Scientist: A tryptophan sits in a loop at the target's tail, beside a helical surface rich in leucines. The protein is a barstar (barnase inhibitor) domain-containing protein from Gandjariella thermophila.

Target: MPSPPLLHARSVPYLVDEVNLAELRRYLDEARANVVEVDMAGATSVSDVIGAVRQALPFPEWCGLSWDSVEDAFEEIREAWRFPLVLILRGLPDLLRDRTHLGLETVIRFNSLEESFSLAGDQFVVVYAGTAWS

Starting nanobody, numbered sequentially along its chain: EVQLQASGGGFVQPGGSLRLSCAASGSTFSLGDVGWFRQAPGKEREFVSAILEMLGNKSYYADSVKGRFTISRDNSKNTVYLQMNSLRAEDTATYYCAPPDYLFNLHDDDYWGQGTQVTVSS

Co-folded model of the target and the binder:
């Protein structure tokens, strides 16, 4: 079965200006991808970031609000999520500007998570939507 | 496998400048994302700056160095630089360059190789 033409595994994140989100959503719908949007604006900690994702995607009840716990939960997360999955994250530019350590950790950790799904054969893609990517 | 090597440290007076270099040892592969970190005697390692190829070579800085330090990449030399201006005594530290995910292991001495010493003193 051919891959959707939509998004391919790559070593760099997808960065999208918010004015282009409507076009992106239409494209993802044609590819029949599951789309989840999470707003990280205002996050002050790793717990806030993971908590925001957890409100939109299922995690095991035992999974804590840390990246170590997410890593430990990876196989159960794989069973619970529906692929192809696109996670649209909003707010990374604000985190990188206002809480640089948290912003760096967030993008690095999601990139690592994307790679883990790719190695497992799941089509999971993260897209960072923002108003100031340039 | 790929090891990043920091160099260019030295002795400088307050207000002076110094440029550190980060290069890959034993490899021709591109450096990718690079972070600078430092550890002063008796203190925890801390983040200094990063240049993220994955975000289009955008640069980020700890508050303590913003406006004084500049990170840059020279692709022709496969090298990342940290230009340190307006140096202060509190910038005295061993400086390391490493992939930015070393941010998760600031307290684990086994992760960190040798660094380059910067000493700012009158």
């Amino acid at each position: 079965m051919p891959s959707p033409p939509l998004l391919h595994a790559r070593s760099v994140p997808y960065l999208v200006d918010e004015v282009n989100l409507a076009e992106l959503r239409r494209y993802l719908d044609e590819a029949r991808a599951n789309v989840v949007e999470v707003d990280m604006a205002g996050a002050t900690s790793v717990s806030d970031v993971i908590g925001a994702v957890r409100q939109a995607l299922p995690f095991p009840e035992w999974c804590g609000l840390s990246w170590d716990s997410v890593e430990d939960a990876f196989e159960e997360i794989r069973e619970a999520w529906r692929f192809p999955l696109v996670l649209i994250l909003r707010g990374l530019p604000d985190l990188l500007r206002d809480r640089t350590h948290l912003g760096l950790e967030t993008v690095i950790r999601f990139n690592s998570l994307e790679e883990s799904f790719s190695l497992a054969g799941d089509q999971f893609v993260v897209v960072y939507a923002g108003t100031a990517w340039s | 496998e790929v090891q990043l090597q920091a160099s260019g440290g030295g002795f400088v007076q307050p207000g002076g400048s110094l440029r550190l270099s980060c290069a890959a040892s034993g490899s021709t592969f591109s450096l990718g994302d690079v972070g600078w970190f430092r550890q002063a005697p008796g203190k925890e390692r801390e983040f200094v700056s990063a240049i993220l190829e994955m975000l289009g070579n955008k640069s980020y800085y700890a508050d303590s160095v913003k406006g004084r330090f500049t990170i840059s990449r020279d692709n022709s030399k496969n090298t990342v630089y940290l230009q340190m201006n307006s140096l202060r005594a509190e910038d005295t530290a061993t400086y390391y360059c490493a992939p930015p995910d070393y941010l998760f292991n600031l307290h684990d001495d086994d992760y960190w190789g040798q660094g380059t010493q910067v000493t700012v003193s009158s």

Colleague: That tryptophan is the target's W133. Every structure and outcome here is computed, not measured. All swaps are in the binder, and each design is built on and compared with the current lead.

Scientist: How does K58Q/P100A/N105H fare? In CDR2, K58 rests on the target's W133 and hydrogen-bonds to its backbone. In CDR3, P100 grazes the target's I108, while N105 has no lasting partner.

Colleague: The calculation strongly favors it, making it the current lead. Q58 keeps the hydrogen bond without the packing, A100 still grazes I108, and H105 has no lasting partner either. These contacts don't explain the gain.

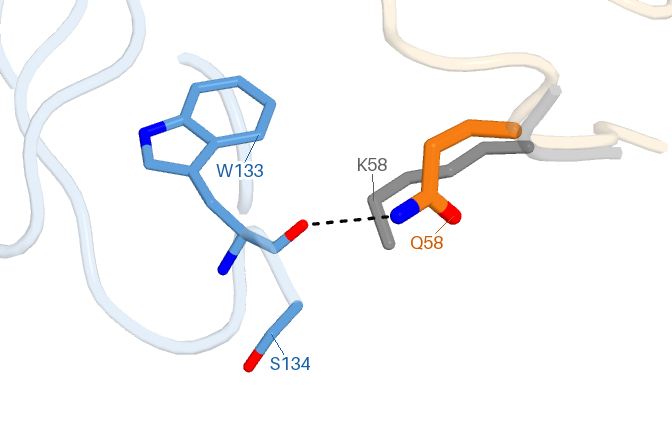
K58Q beside the target's W133 and S134, with the old side chain gray, the new one orange and target residues blue. Throughout, dashed lines are the polar contacts of just the one model drawn; the description keeps to bonds found in a majority of the models.

Scientist: What about L55A/D101W/L106P? CDR2's L55 lies against the target's L15 and V107, while D101 and L106 in CDR3 brush its I108 and H101, respectively.

Colleague: That design is strongly disfavored, and the model cannot place it reliably. Alanine may leave a hydrophobic patch uncovered, though a bulky tryptophan or rigid proline could also distort CDR3.

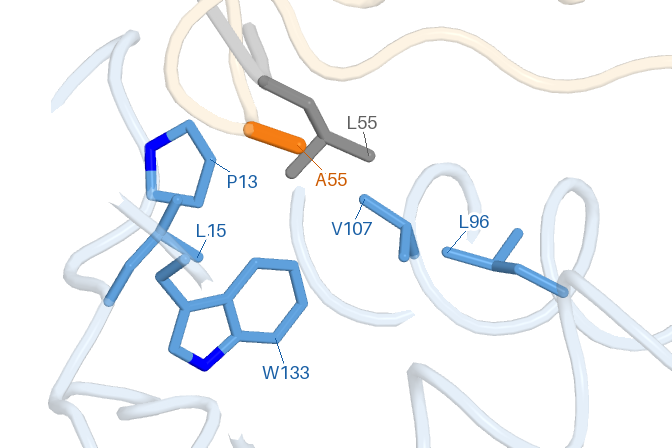
L55A with the target's P13, L15, L96, V107 and W133.

Scientist: And L103I/F104M in CDR3? L103 meets the target's H101 and L104, and F104 covers its E105, I108 and R109.

Colleague: It is disfavored by the calculation. Both replacements keep those partners, and contacts even appear elsewhere, including a hydrogen bond from the binder's K66 to the target's R97 backbone. The contacts don't account for the decline, though side-chain shape might.

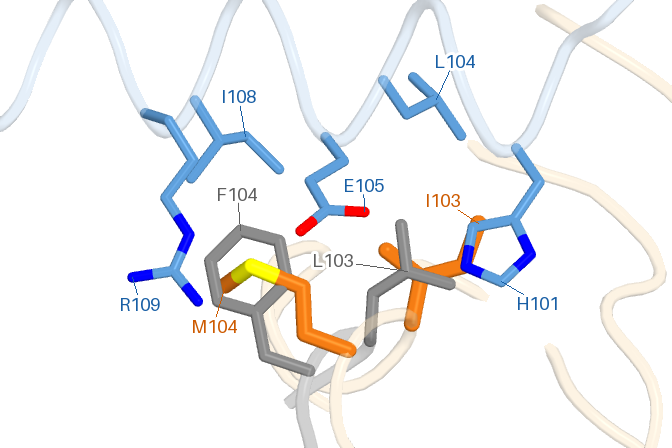
L103I/F104M with the target's H101, L104, E105, I108 and R109.

Scientist: Take A50W/L103Y. CDR2's A50 only skims the target's L104, which the binder's L103 contacts along with H101.

Colleague: The calculation strongly disfavors the pair and finds no dependable binding arrangement. Two large rings aimed at the same part of the helix may crowd it.

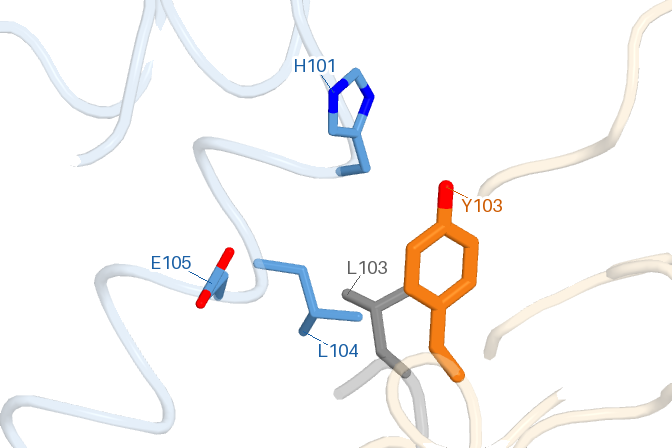
L103Y with the target's H101, L104 and E105.

Scientist: What happens with Q58N/F104L? Q58 holds the hydrogen bond to the target's W133, and F104 lies across its E105, I108 and R109.

Colleague: This one is favored and becomes the current lead. N58 gives up that bond, just grazing W133 and S134, while the binder's L104 keeps phenylalanine's partners. The binder's L103 now reaches I108, F47 meets T100 and K66 bonds to the R97 backbone, although M54 leaves N111. Perhaps the smaller leucine lets CDR3 settle against the helix, but either swap could contribute.

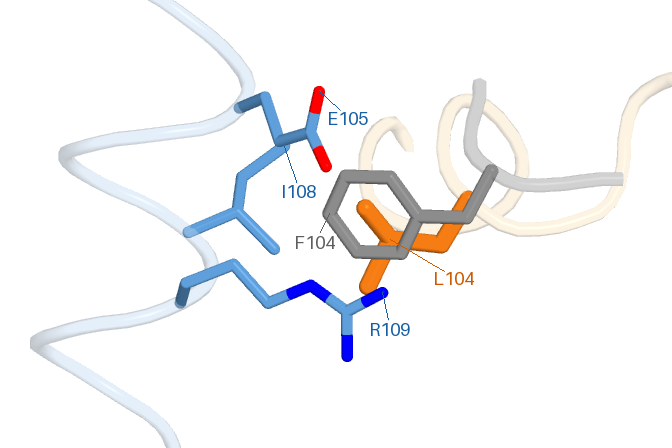
F104L with the target's E105, I108 and R109.

Scientist: How about L52V/M54F in CDR2? L52 rests on the target's L104, and M54 on its P13 and V107.

Colleague: It comes out strongly disfavored, with no trustworthy placement. Valine may fall short of the helix, or a stiff ring may fit less well than flexible methionine.

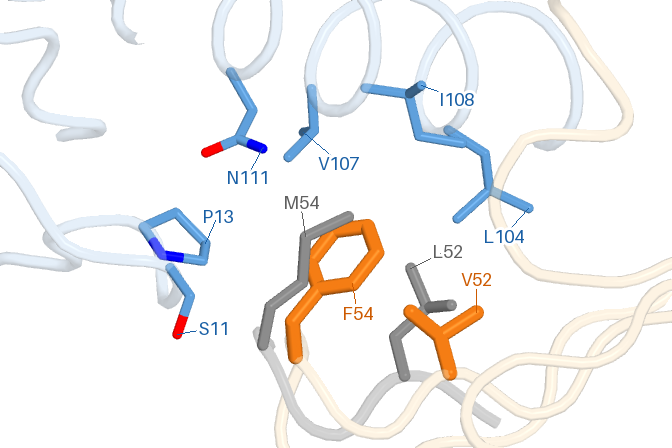
L52V/M54F with the target's S11, P13, L104, V107, I108 and N111.

Scientist: Consider A100G/L104F. A100 grazes the target's I108, and the binder's L104 sits on E105, I108 and R109.

Colleague: Against the current lead, it is strongly disfavored. Both positions keep their partners, but the binder's L103 loses I108 and M54 regains N111, reversing changes seen when leucine arrived. That suggests the ring holds its neighbor off the helix, while glycine may also loosen the loop.

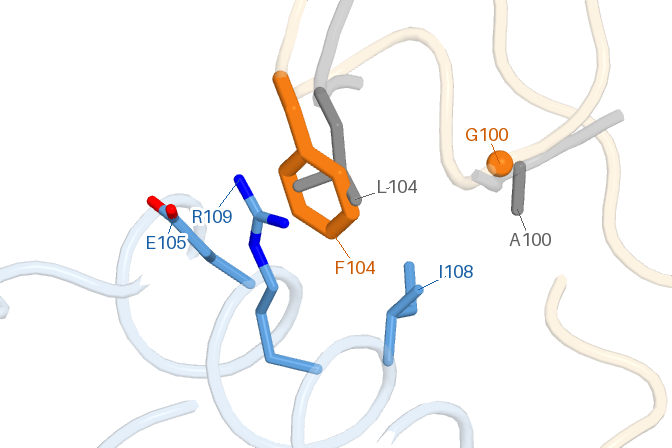
A100G/L104F with the target's E105, I108 and R109.

Scientist: And L103S/L104P? Between them, these binder leucines cover the target's H101, L104, E105, I108 and R109.

Colleague: The calculation strongly disfavors it. The binder shifts, S103 has no stable contact, and P104 lands on the target's H101. The binder's L55 also leaves L15 and V107. A small polar residue and a backbone-constraining proline probably dismantle the hydrophobic face of CDR3.

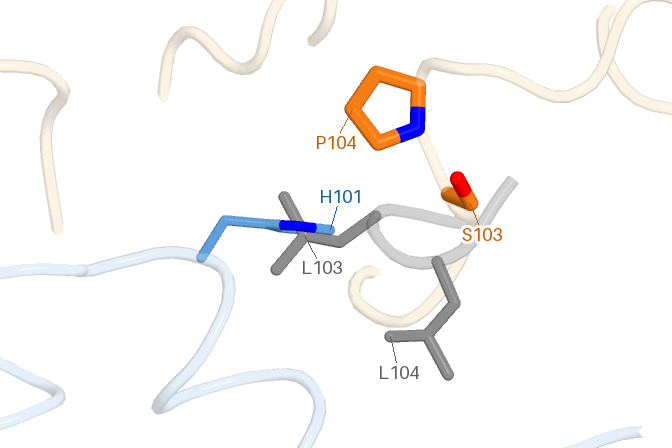
L103S/L104P near the target's H101, with the old binder laid onto the new pose.

Scientist: What does L55I/L103G do? L55 now touches the target's L15, V107 and W133, and L103 spans its H101, L104, E105 and I108.

Colleague: It is strongly disfavored. The binder moves, G103 only brushes H101, and I55 trades V107 for L96. The binder's F47 and Y60 both come off the target's L104. Removing the side chain at 103 plausibly removes an anchor, though isoleucine's share is unknown.

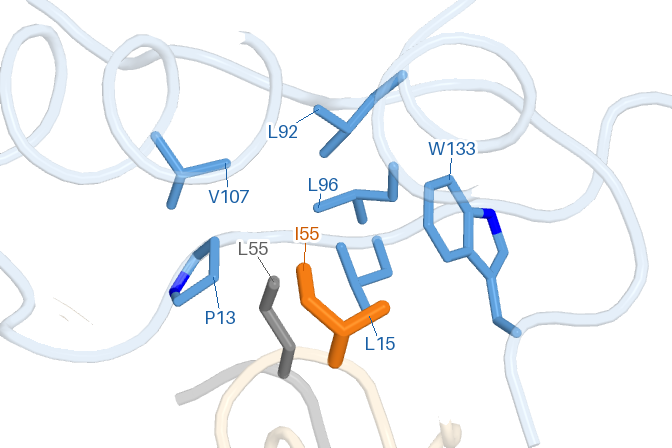
L55I with the target's P13, L15, L92, L96, V107 and W133.

Scientist: Then M54I/L55V? M54 contacts the target's P13 and V107, and L55 its L15, V107 and W133.

Colleague: The calculation comes down strongly against that design. I54 keeps both partners, but V55 retains only W133, and the binder's Y60 and L103 each lose some contact with the helix. N58 gains a hydrogen bond to the W133 backbone, which evidently isn't enough. Valine probably lacks leucine's reach.

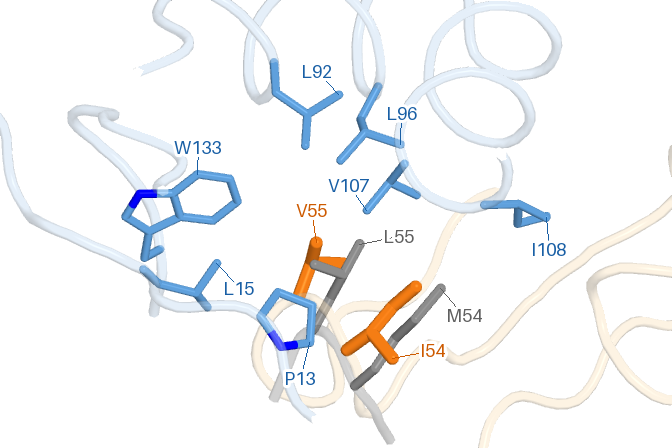
M54I/L55V with the target's P13, L15, L92, L96, V107, I108 and W133.

Scientist: What of L52V/L103A? Both binder leucines press on the target's L104, with L103 also reaching H101, E105 and I108.

Colleague: Strongly disfavored, and the model settles on no convincing arrangement. Trimming both likely leaves the target's L104 poorly covered. Each position has been altered in other disfavored designs, so I can't divide the blame.

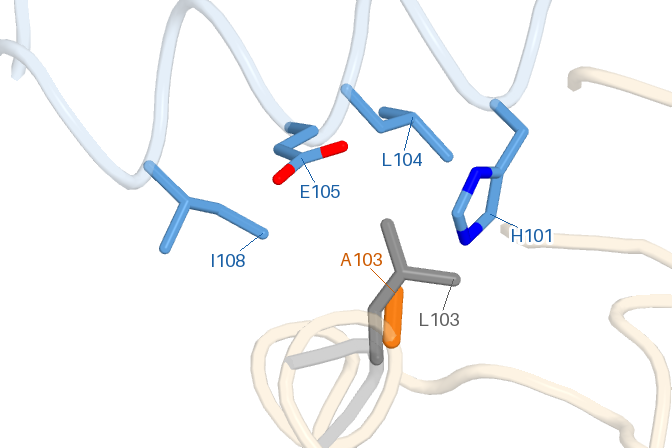
L103A with the target's H101, L104, E105 and I108.

Scientist: How does S30R/A100I compare? S30 in CDR1 has no consistent partner, and A100 skims the target's I108.

Colleague: The calculation favors it, so both swaps enter the current lead. I100 now sits firmly against I108, although the binder's L52 leaves the target's L104 and L55 leaves L15. A larger hydrophobic side chain filling space beside I108 is a plausible reason. R30 finds no consistent partner, but an indirect effect remains possible.

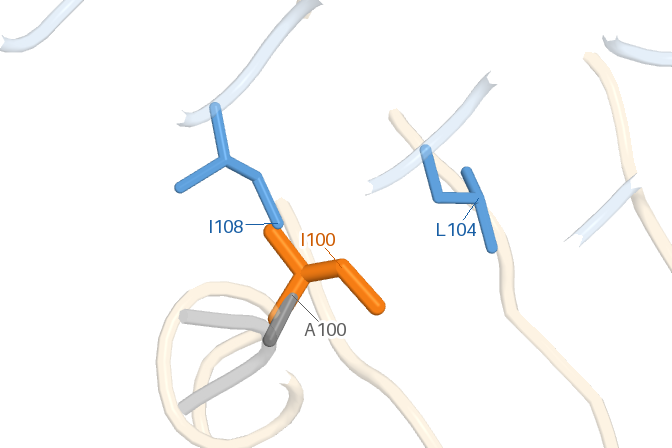
A100I with the target's L104 and I108.

Scientist: And N58Q/I100L/L104S? N58 brushes the target's A132 and W133, I100 meets I108, and the binder's L104 covers E105, I108 and R109.

Colleague: That combination is strongly disfavored. Q58 only skims the target's tail and L100 keeps I108, but S104 loses I108 and merely grazes E105 and R109. The binder's K66 also loses its hydrogen bond. I suspect serine most: despite their charges, glutamate and arginine have carbon stems that a leucine can lie against.

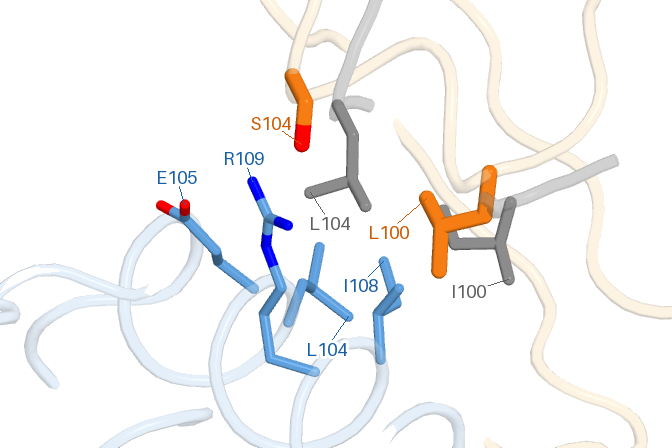
I100L/L104S with the target's L104, E105, I108 and R109.

Scientist: What about M54F/L104I? M54 lies on the target's P13 and V107, and the binder's L104 on E105, I108 and R109.

Colleague: The design is disfavored by the calculation. F54 exchanges V107 for L15, I104 loses E105, and the binder's L55 comes off L96 and V107. The ring may displace its neighbor, while isoleucine, branching nearer the backbone, may cover the helix less well.

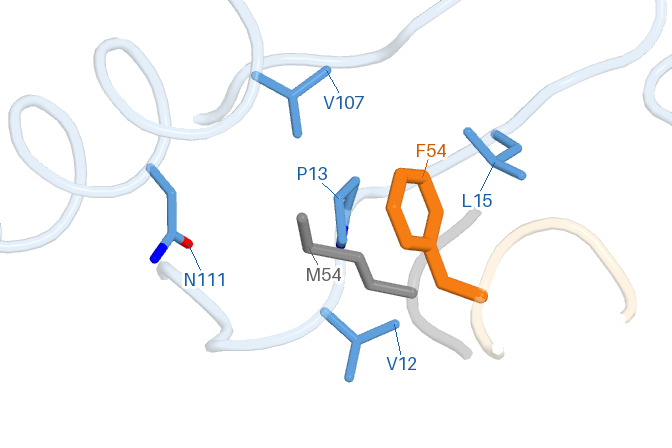
M54F with the target's V12, P13, L15, V107 and N111.

Scientist: Take I100A/L104Y. Both binder residues contact the target's I108, with L104 also on E105 and R109.

Colleague: The calculation strongly disfavors this pair. A100 only grazes I108. Y104 keeps leucine's partners, yet the binder's L55 loses L96 and W133, and K66 its hydrogen bond. Less packing at 100 and excess bulk at 104 would both fit the earlier designs.

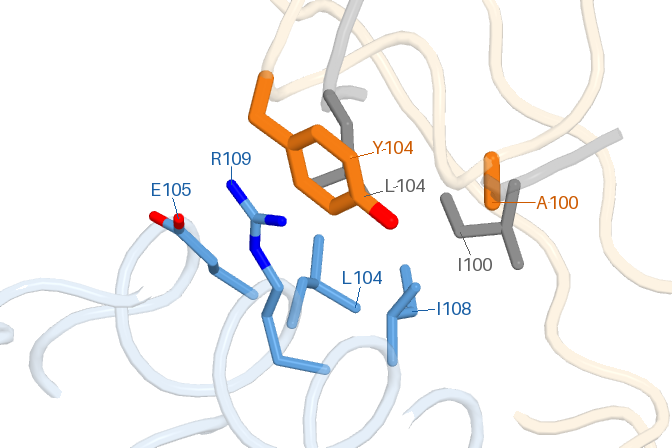
I100A/L104Y with the target's L104, E105, I108 and R109.

Scientist: And L55I/I100V/L104V? L55 touches the target's L96, V107 and W133, I100 its I108, and the binder's L104 its E105, I108 and R109.

Colleague: It is disfavored. V100 holds on to I108, but V104 loses it, and I55 keeps only W133. All remain hydrophobic, so reach and branching probably matter too.

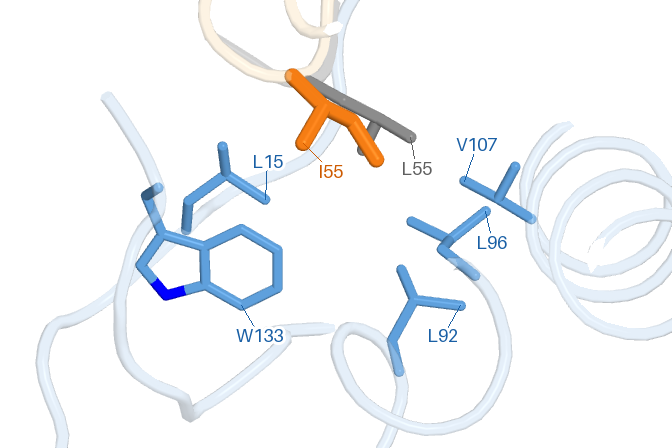
L55I with the target's L15, L92, L96, V107 and W133.

Scientist: Which design is best overall?

Colleague: The one that added S30R/A100I. It differs from the start by S30R/K58N/P100I/F104L/N105H, is strongly favored over it, and has a confidently predicted interface.

Its sequence: EVQLQASGGGFVQPGGSLRLSCAASGSTFRLGDVGWFRQAPGKEREFVSAILEMLGNNSYYADSVKGRFTISRDNSKNTVYLQMNSLRAEDTATYYCAPIDYLLHLHDDDYWGQGTQVTVSS

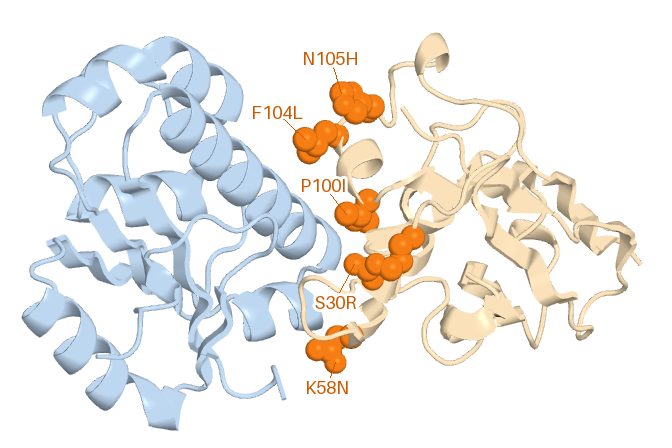
The whole final complex, with the target pale blue, the binder pale orange and side chains that differ from the start as orange spheres.

Scientist: So what does this target want from a binder?

Colleague: The predictions favor well-fitted aliphatic side chains along its helix. In the binder's CDR3, that means leucine at 103 against the target's H101, L104, E105 and I108, leucine at 104 across E105, I108 and R109, and isoleucine at 100 on I108. In CDR2, they favor flexible M54 on the target's P13 and V107, and L55 reaching L96, V107 and W133.

The framework's aromatic F47 and Y60 cover the target's L104, and K66 bonds to its R97 backbone, though none of these was varied. A hydrogen bond from binder position 58 to W133 appears dispensable.

Because the swaps came in groups, individual preferences remain inferences. Still, the predictions argue against shortening the binder's leucines at 52, 55, 103 and 104 or replacing them with valine or isoleucine, and against aromatic rings at 54, 103 or 104.